# Designing an antibody Fv against DNA polymerase III subunit chi

The target is DNA polymerase III subunit chi from unclassified Betaproteobacteria: MTRVDFYFNVSNQLSFACRLIRKVYYDSTINCWEPMLVFCSDKNKLNDFNELLYSFSSLDFLPHIEIGDQLEGKTPIILSQNPWIPVLPRRAKLLLNLDNKICQSFCSFDRVVELVGNMETEKLPAREKFVFYKNRGFEIHNHDIHGKA

The starting Fv, with heavy and light chains each numbered sequentially: VH: DVQLQESGPSLVKPSQTLSLTCSVTGDSITRGRWSWIRKFPGNRLEYMGYVKPDGSTNYNPSLKSRISITRDTSKNQYYLDLNSVTTEDTATYYCANVHEGYWGQGTLVTVSA VL: DIVLTQSPATLSVTPGNSVSLSCRASQSNYGDLHWYQQKSHESPRLLIKAVEIRESGIPSRFSGSGSGTDFTLSINSVETEDFGMYFCQQFRSGLLTFGGGTKLEIK

The predicted pose of the binder on its target:
Amino acid sequence: MTRVDFYFNVSNQLSFACRLIRKVYYDSTINCWEPMLVFCSDKNKLNDFNELLYSFSSLDFLPHIEIGDQLEGKTPIILSQNPWIPVLPRRAKLLLNLDNKICQSFCSFDRVVELVGNMETEKLPAREKFVFYKNRGFEIHNHDIHGKA
Amino acid sequence: DVQLQESGPSLVKPSQTLSLTCSVTGDSITRGRWSWIRKFPGNRLEYMGYVKPDGSTNYNPSLKSRISITRDTSKNQYYLDLNSVTTEDTATYYCANVHEGYWGQGTLVTVSA
Amino acid sequence: DIVLTQSPATLSVTPGNSVSLSCRASQSNYGDLHWYQQKSHESPRLLIKAVEIRESGIPSRFSGSGSGTDFTLSINSVETEDFGMYFCQQFRSGLLTFGGGTKLEIK
């Protein structure tokens, strides 16, 4: 059963995402056999994230690829613009949603992470996602990251 | 341990092409993103573009009609060509891997008749 | 447009005092905001990446903070070696942009 984790008051979304990825990689929550997927339909935003994640890794400790003609099953972190995600080599462990819409394939993951910023323009889309998951009976866990941006 | 070194002319005439070379030691230019950045008189920095591991480029839209960044992986060098220069292109030119924080010493290029 | 605005343009400080340098983004950059130092006749040097993460070898007197569109570089107990130019930089919508810089000079 997919579990949904909402992180609230995330004012620096992409830098927080990098820290979260580092945490789940080093604590072995994800690996090559149980990878994570980072979803964002906005090509420019996903590219901005890819550039930040690349800079964030000092010794290539965060191996990642963009989805395409990629070496599936060889990296624990996969970046994708596609809201429909074909079968990964193994059961995908974690979805990190950088988009303001639901990732349509979210049920294929053990865990979905949603990030909610401080701006009013982010609150309505986040509320719609929360209602969507709640109305369908998914287990939702809330995390307030006040001041930790 | 990683070093970047710019080389090329220090004086270029208006309407000519400014051509610079960045020689990289201690890392392969087939990995990472290798940039050209310039600093104008008055200390304003401008990103010009970079070459990606697959050989494709990303350019500042303000320069897109005039800029070309190429590389020779066998020499571990990458190049800047800026066409149709004017006196407003006078600047110190840096090669850099911005994501890793590696920068060359910079080379002053003056565009003057 | 995608612009970083730094203030003040010049900041005069006596060594030993602390300062804060401001960088304001025209749009949220989601924390893709970095800080550089450039001393006279030297190349830019990365100090802080991703808002608050000090680069290896950077003294602890340098710290970064901020969120949304407002970011700050703080230097506690300024040393004589700290004088020079400071730039913020972001990667946003496929474009690397730099702020106009703040000159830190001895008072």
């Amino acid at each position: 059963m997919t579990r949904v984790d909402f992180y609230f008051n995330v004012s620096n979304q992409l830098s927080f995402a990098c820290r979260l990825i580092r945490k789940v990689y080093y604590d072995s929550t994800i690996n090559c056999w149980e990878p994570m997927l980072v979803f964002c339909s906005d090509k420019n935003k996903l590219n901005d994230f890819n550039e930040l994640l690349y800079s964030f890794s000092s010794l290539d400790f965060l191996p990642h690829i963009e989805i395409g003609d990629q070496l599936e099953g060889k990296t624990p972190i996969i970046l994708s613009q596609n809201p429909w995600i074909p079968v990964l080599p193994r059961r995908a462990k974690l979805l990190l949603n950088l988009d303001n819409k639901i990732c349509q394939s979210f049920c294929s993951f053990d865990r979905v992470v949603e990030l909610v910023g401080n701006m009013e323009t982010e609150k309505l889309p986040a509320r719609e996602k929360f209602v969507f998951y709640k109305n369908r009976g998914f287990e939702i866990h809330n995390h307030d990251i006040h001041g930790k941006a | 341990d990683v070093q970047l070194q710019e080389s090329g002319p220090s004086l270029v005439k208006p309407s000519q092409t400014l051509s610079l070379t960045c020689s990289v030691t201690g890392d392969s230019i087939t990995r990472g993103r290798w940039s050209w950045i310039r600093k104008f008189p008055g200390n304003r920095l401008e990103y010009m573009g970079y070459v990606k591991p697959d050989g494709s480029t990303n350019y500042n839209p303000s320069l897109k009609s005039r800029i070309s960044i190429t590389r020779d992986t066998s020499k571990n060098q990458y190049y800047l060509d800026l066409n149709s220069v004017t006196t407003e292109d006078t600047a110190t030119y840096y090669c850099a891997n911005v994501h890793e924080g590696y920068w060359g010493q910079g080379t002053l290029v003056t565009v003057s008749a | 447009d995608i612009v970083l605005t730094q203030s003040p343009a010049t900041l005069s400080v006596t060594p030993g005092n602390s300062v804060s340098l401001s960088c304001r983004a025209s749009q949220s950059n989601y924390g893709d905001l970095h800080w550089y130092q450039q001393k006279s006749h030297e190349s830019p040097r990365l100090l802080i990446k991703a808002v608050e993460i000090r680069e290896s070898g950077i003294p602890s007197r340098f710290s970064g903070s901020g969120s949304g569109t407002d970011f700050t570089l703080s230097i506690n107990s300024v040393e004589t070696e700290d004088f020079g130019m400071y730039f913020c930089q972001q990667f946003r919508s496929g474009l690397l942009t730099f702020g106009g810089g703040t000159k830190l000079e001895i008072k």

Every structure and binding effect described here is computed, and none is measured.

## Light S93N

The mutant carrying light S93N comes out ahead of the starting design in the prediction and becomes the incumbent. The start has no reliable placement on the target, whereas the mutant settles into one, with light N93 in CDR-L3 making a backbone hydrogen bond to target D48. Because that bond uses the backbone, asparagine may help indirectly, by favoring a suitable loop shape.

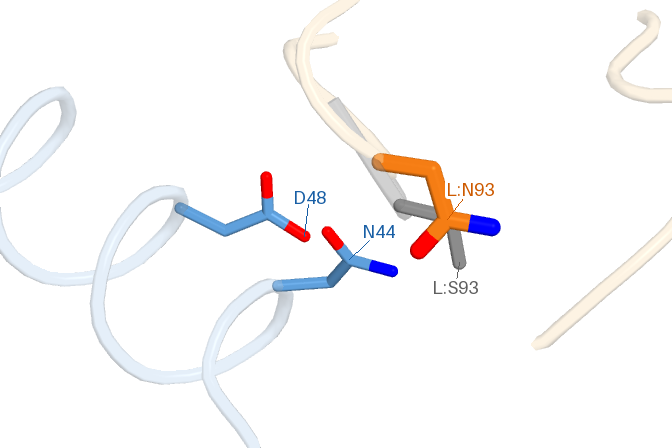
Light S93N near target N44 and D48, with the old side chain gray, the new one orange and target residues blue. Throughout, dashed lines are the polar contacts of just the one model drawn; the description keeps to bonds found in a majority of the models.

## Heavy G32A and R33Y, light V51Y and G94A

Combining heavy G32A and R33Y with light V51Y and G94A puts the mutant far behind in the prediction. In the incumbent, heavy R33 in CDR-H1 lies against target E51 and Y54 and forms a salt bridge with E51. The other positions only graze the target: heavy G32 at Y54, light V51 at N12, and light G94 at N47 and D48. The mutant has no dependable pose. Lost charge pairing or added bulk could be responsible, but the changes cannot be separated.

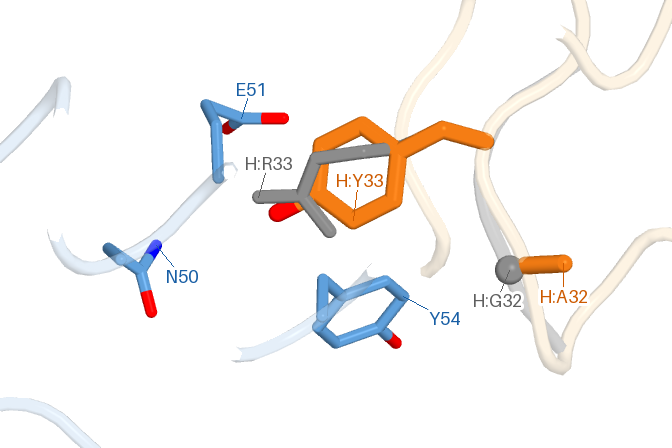
Heavy R33Y and G32A near target N50, E51 and Y54, with the mutant laid onto the incumbent's pose.

## Heavy R33F

On its own, heavy R33F comes out behind in the prediction, and the placement becomes uncertain. Phenylalanine offers a broad surface but cannot reproduce arginine's salt bridge to target E51. In this background, the design probably depends on that charge pair.

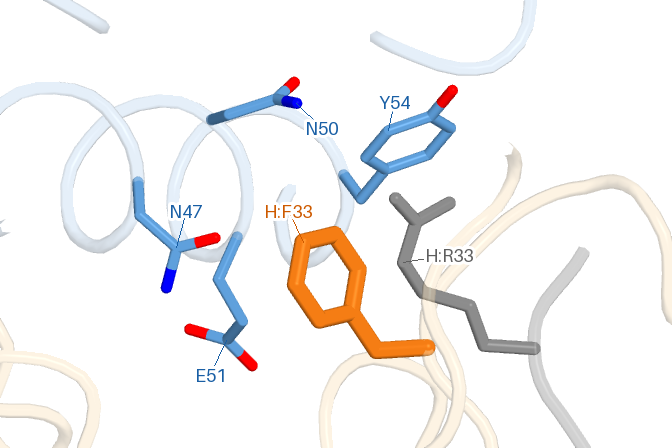
Heavy R33F beside target N47, N50, E51 and Y54.

## Heavy P53S

Heavy P53S comes out about level in the prediction, so the incumbent stays. Neither proline nor serine at this CDR-H2 position keeps a steady contact with the target, and the loop appears to tolerate losing proline's rigidity.

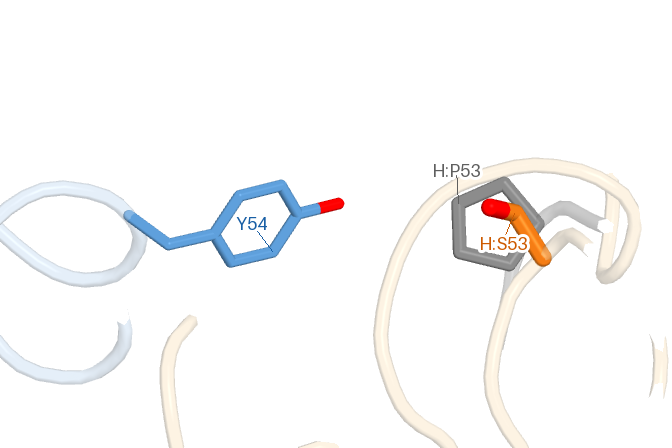
Heavy P53S with target Y54.

## Heavy G32E

With heavy G32E, the mutant falls far behind in the prediction. The glycine just brushes target Y54, and with glutamate the Fv no longer docks convincingly. There may be too little room for a long, charged side chain, or CDR-H1 may need glycine's backbone freedom.

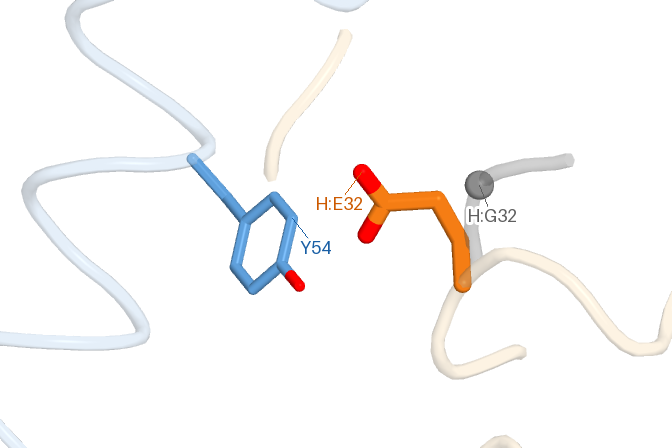
Heavy G32E near target Y54.

## Heavy R33F, light D32N, I53V and G94Q

Heavy R33F together with light D32N, I53V and G94Q comes out ahead in the prediction, and all four changes pass into the new incumbent. Heavy F33 rests against target E51 and Y54 without the salt bridge. Light N32 in CDR-L1 keeps the contact with target L52, and light V53 in CDR-L2 keeps the one with target F56. Light Q94 goes beyond glycine's glancing touch, pressing against target N47 and making a backbone hydrogen bond to D48.

Elsewhere, heavy H99 shifts its hydrogen bond from the side chain of target E51 to its backbone, and light R92 loses a salt bridge to target D48. Since heavy R33F is unfavorable alone, the light changes seem to compensate, perhaps through a closer CDR-L3 fit or less negative charge near an acidic surface. No single change can take the credit.

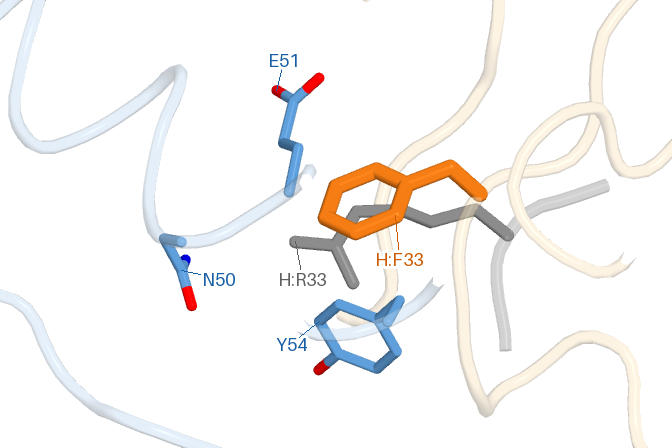
Heavy R33F beside target N50, E51 and Y54.

## Heavy F33R, light N32L, E52D and Q94G

The prediction places the mutant with heavy F33R and light N32L, E52D and Q94G far behind, without a settled pose. It gives up the contacts of light Q94 with target N47 and D48, and swaps the ring against target E51 and Y54 for arginine. Yet heavy R33 and light G94 both belong to an earlier incumbent, so suspicion falls more on the other changes. Light N32L removes a polar group beside target L52, while light E52D shortens the CDR-L2 side chain that forms a salt bridge with target R19.

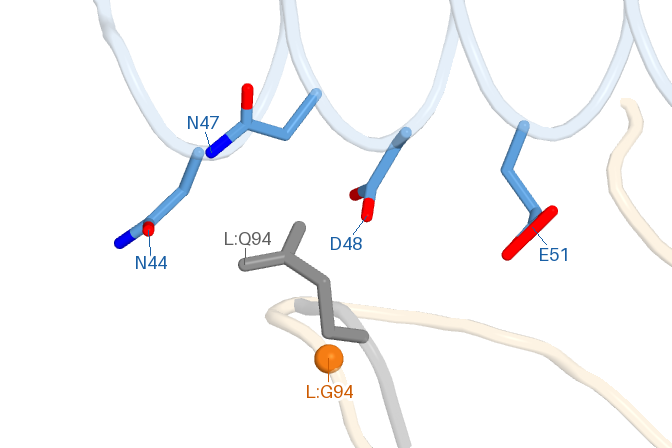
Light Q94G near target N44, N47, D48 and E51.

## Heavy V98I

Heavy V98I comes out behind in the prediction. Neither side chain at this CDR-H3 position touches the target steadily. Heavy E100 gains contact with target S58, and light Q94 with target N44, so the contacts do not explain the setback.

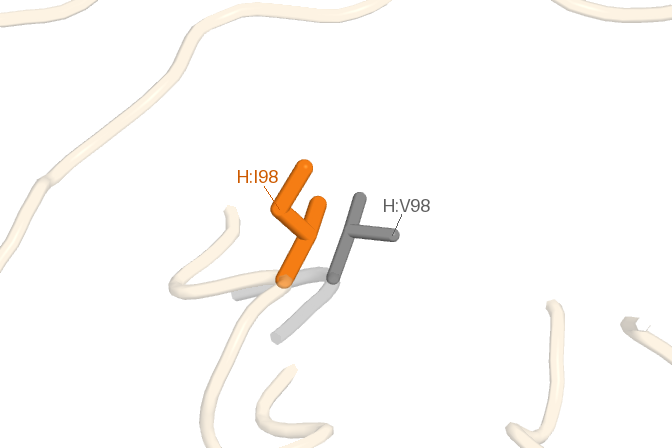
Heavy V98I, with no target residue close enough to be drawn.

## Heavy F33M, light G31R and E52D

Changing heavy F33M, light G31R and light E52D at once leaves the mutant far behind in the prediction, with its placement in doubt. Flexible methionine replaces the ring against target E51 and Y54, and bulky arginine replaces a CDR-L1 glycine that skims target N12 and S15. Aspartate at light 52 keeps the charge but may not reach target R19. Any of these could contribute.

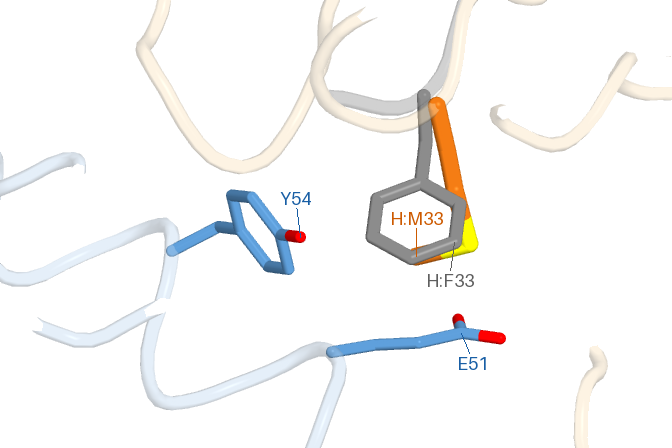
Heavy F33M near target E51 and Y54, with the mutant laid onto the incumbent's pose.

## Heavy R31G and F33G, light K49I and E52K

This mutant, with heavy R31G and F33G plus light K49I and E52K, comes out far behind in the prediction and finds no reliable pose. Heavy R31 has no steady contact to lose, but heavy F33G strips away the side chain against target E51 and Y54. Light K49, a framework residue, lies along target S55 and F56, and isoleucine cannot copy its hydrogen bond to the S55 backbone. Light E52K puts a positive charge opposite target R19. Repulsion and lost packing are plausible causes, though neither is isolated.

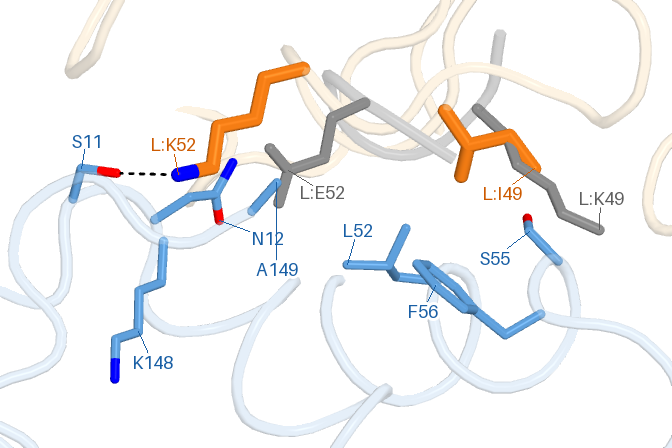
Light K49I and E52K among target N12, L52, S55, F56 and A149.

## Heavy V98I, light K49L and F91H

Heavy V98I with light K49L and F91H comes out ahead in the prediction, and all three changes are carried forward. Light L49 gives up the hydrogen bond to target S55 but covers S55, F56 and now L59, a largely hydrophobic patch that suits leucine. In CDR-L3, light F91 scarcely meets target D48, whereas H91 hydrogen-bonds to it and sits against both D48 and E51. Histidine keeps a flat ring while offering a donor to the acid.

Heavy H99 returns its hydrogen bond from the backbone of target E51 to the side chain, and light Q94 gains contact with target N44. Heavy I98 still makes no steady contact and is unfavorable alone, so the gain probably comes from one or both light changes.

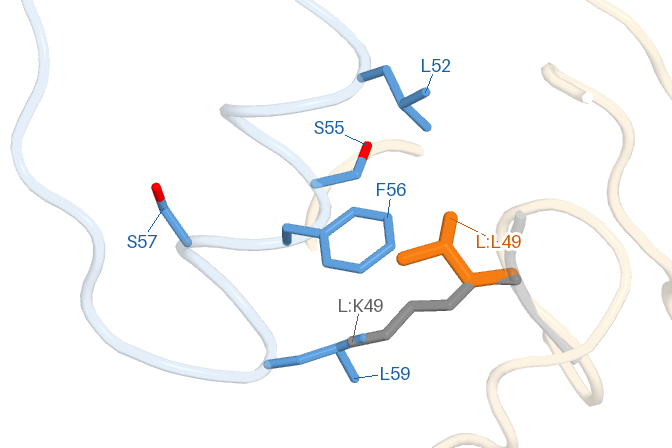
Light K49L beside target L52, S55, F56 and L59.

## Heavy E100Y

The prediction has heavy E100Y roughly even with the incumbent, which is retained. In CDR-H3, tyrosine keeps glutamate's contacts with target Y54 and S58 but loses the hydrogen bond to Y54. Either that bond contributes little or the larger ring makes up for it.

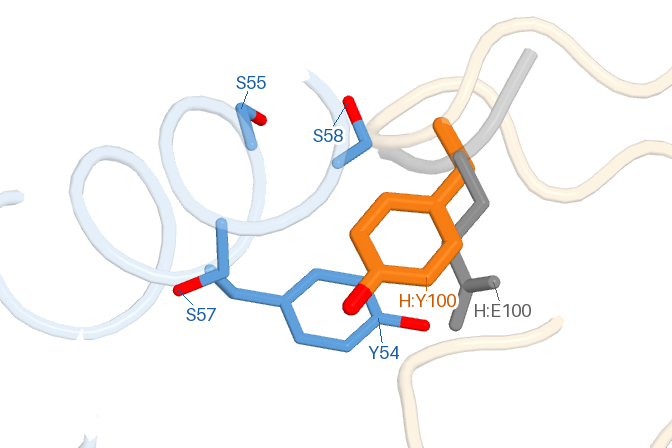
Heavy E100Y near target Y54, S55 and S58.

## Heavy Y50F, light G31P and R92G

Together, heavy Y50F and light G31P and R92G come out far behind in the prediction, and the docking becomes unreliable. Heavy Y50F removes the CDR-H2 hydroxyl that hydrogen-bonds to target E51. Light G31P constrains the backbone next to target N12 and S15, and light R92G removes a positive side chain only loosely in touch with target D48. A lost bond or altered loops could each account for the result.

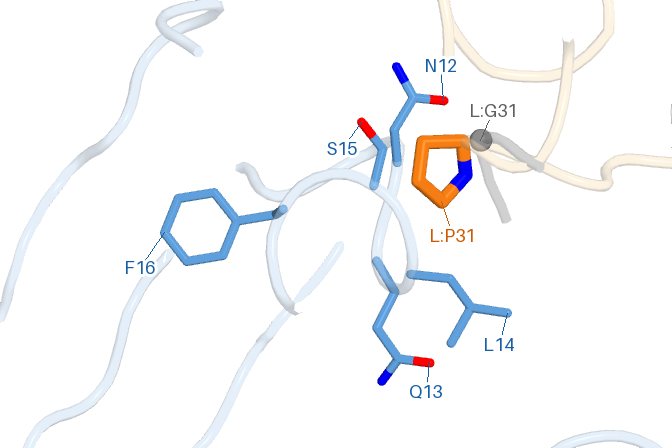
Light G31P near target N12, Q13, L14 and S15, with the mutant laid onto the incumbent's pose.

## Light G31D

Light G31D comes out far behind in the prediction. Where glycine lightly touches target N12 and S15, aspartate presses against N12. New contacts also appear: light A50 makes a backbone hydrogen bond to target N12, light L49 meets target L52, and light N93 meets target N44.

However, light Y30 loses its backbone-to-backbone hydrogen bonds with target Q13 and L14, and light N32 leaves target L52. Glycine probably lets CDR-L1 lie close enough for that backbone pairing, which would also fit the poor results of the mutants containing arginine or proline here.

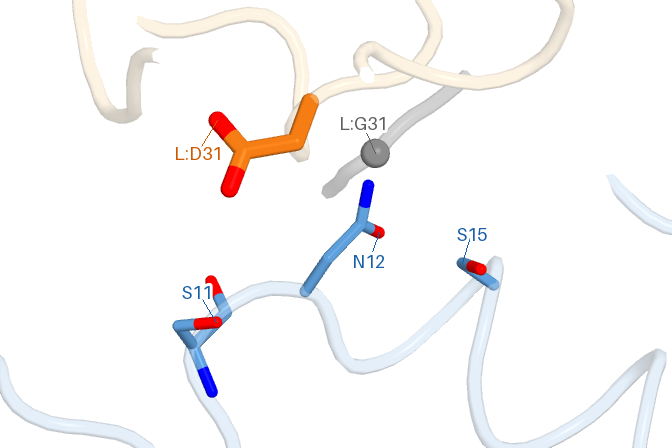
Light G31D beside target S11, N12 and S15.

## The final design

The best design overall is the incumbent formed by adding heavy V98I and light K49L and F91H. It also carries heavy R33F and light D32N, I53V, S93N and G94Q. It comes out far ahead of the start in the prediction, with a confidently modelled interface.

Its sequence: VH: DVQLQESGPSLVKPSQTLSLTCSVTGDSITRGFWSWIRKFPGNRLEYMGYVKPDGSTNYNPSLKSRISITRDTSKNQYYLDLNSVTTEDTATYYCANIHEGYWGQGTLVTVSA VL: DIVLTQSPATLSVTPGNSVSLSCRASQSNYGNLHWYQQKSHESPRLLILAVEVRESGIPSRFSGSGSGTDFTLSINSVETEDFGMYFCQQHRNQLLTFGGGTKLEIK

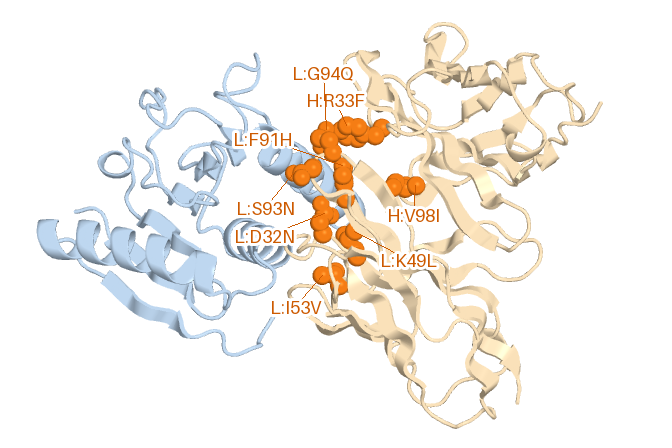
The final complex, with the target pale blue, the binder pale orange and side chains that differ from the start as orange spheres.

## What this target wants from a binder

The predictions favor hydrogen-bond partners for the helical acids, target D48 and E51. Light H91, N93 and Q94 engage D48, partly through their backbones, while heavy Y50 and H99 bond to E51. Heavy F33 covers target E51 and Y54, but is favored only alongside changes in the light chain. Heavy 100, against target Y54 and S58, accepts glutamate or tyrosine.

Target F56 and L59 appear to suit aliphatic side chains, with light L49 meeting both and light V53 meeting F56. Target R19 pairs with the long acidic side chain of light E52, and every mutant that shortens it or reverses its charge falls far behind, though always with other changes present. Target Q13, L14 and S15 offer their backbone to that of light Y30.

The clearest changes to avoid are acidic replacements for the glycines at light 31 and heavy 32. The predictions favor keeping both glycines, and preserving the backbone pairing of CDR-L1 even at the cost of extra contacts elsewhere.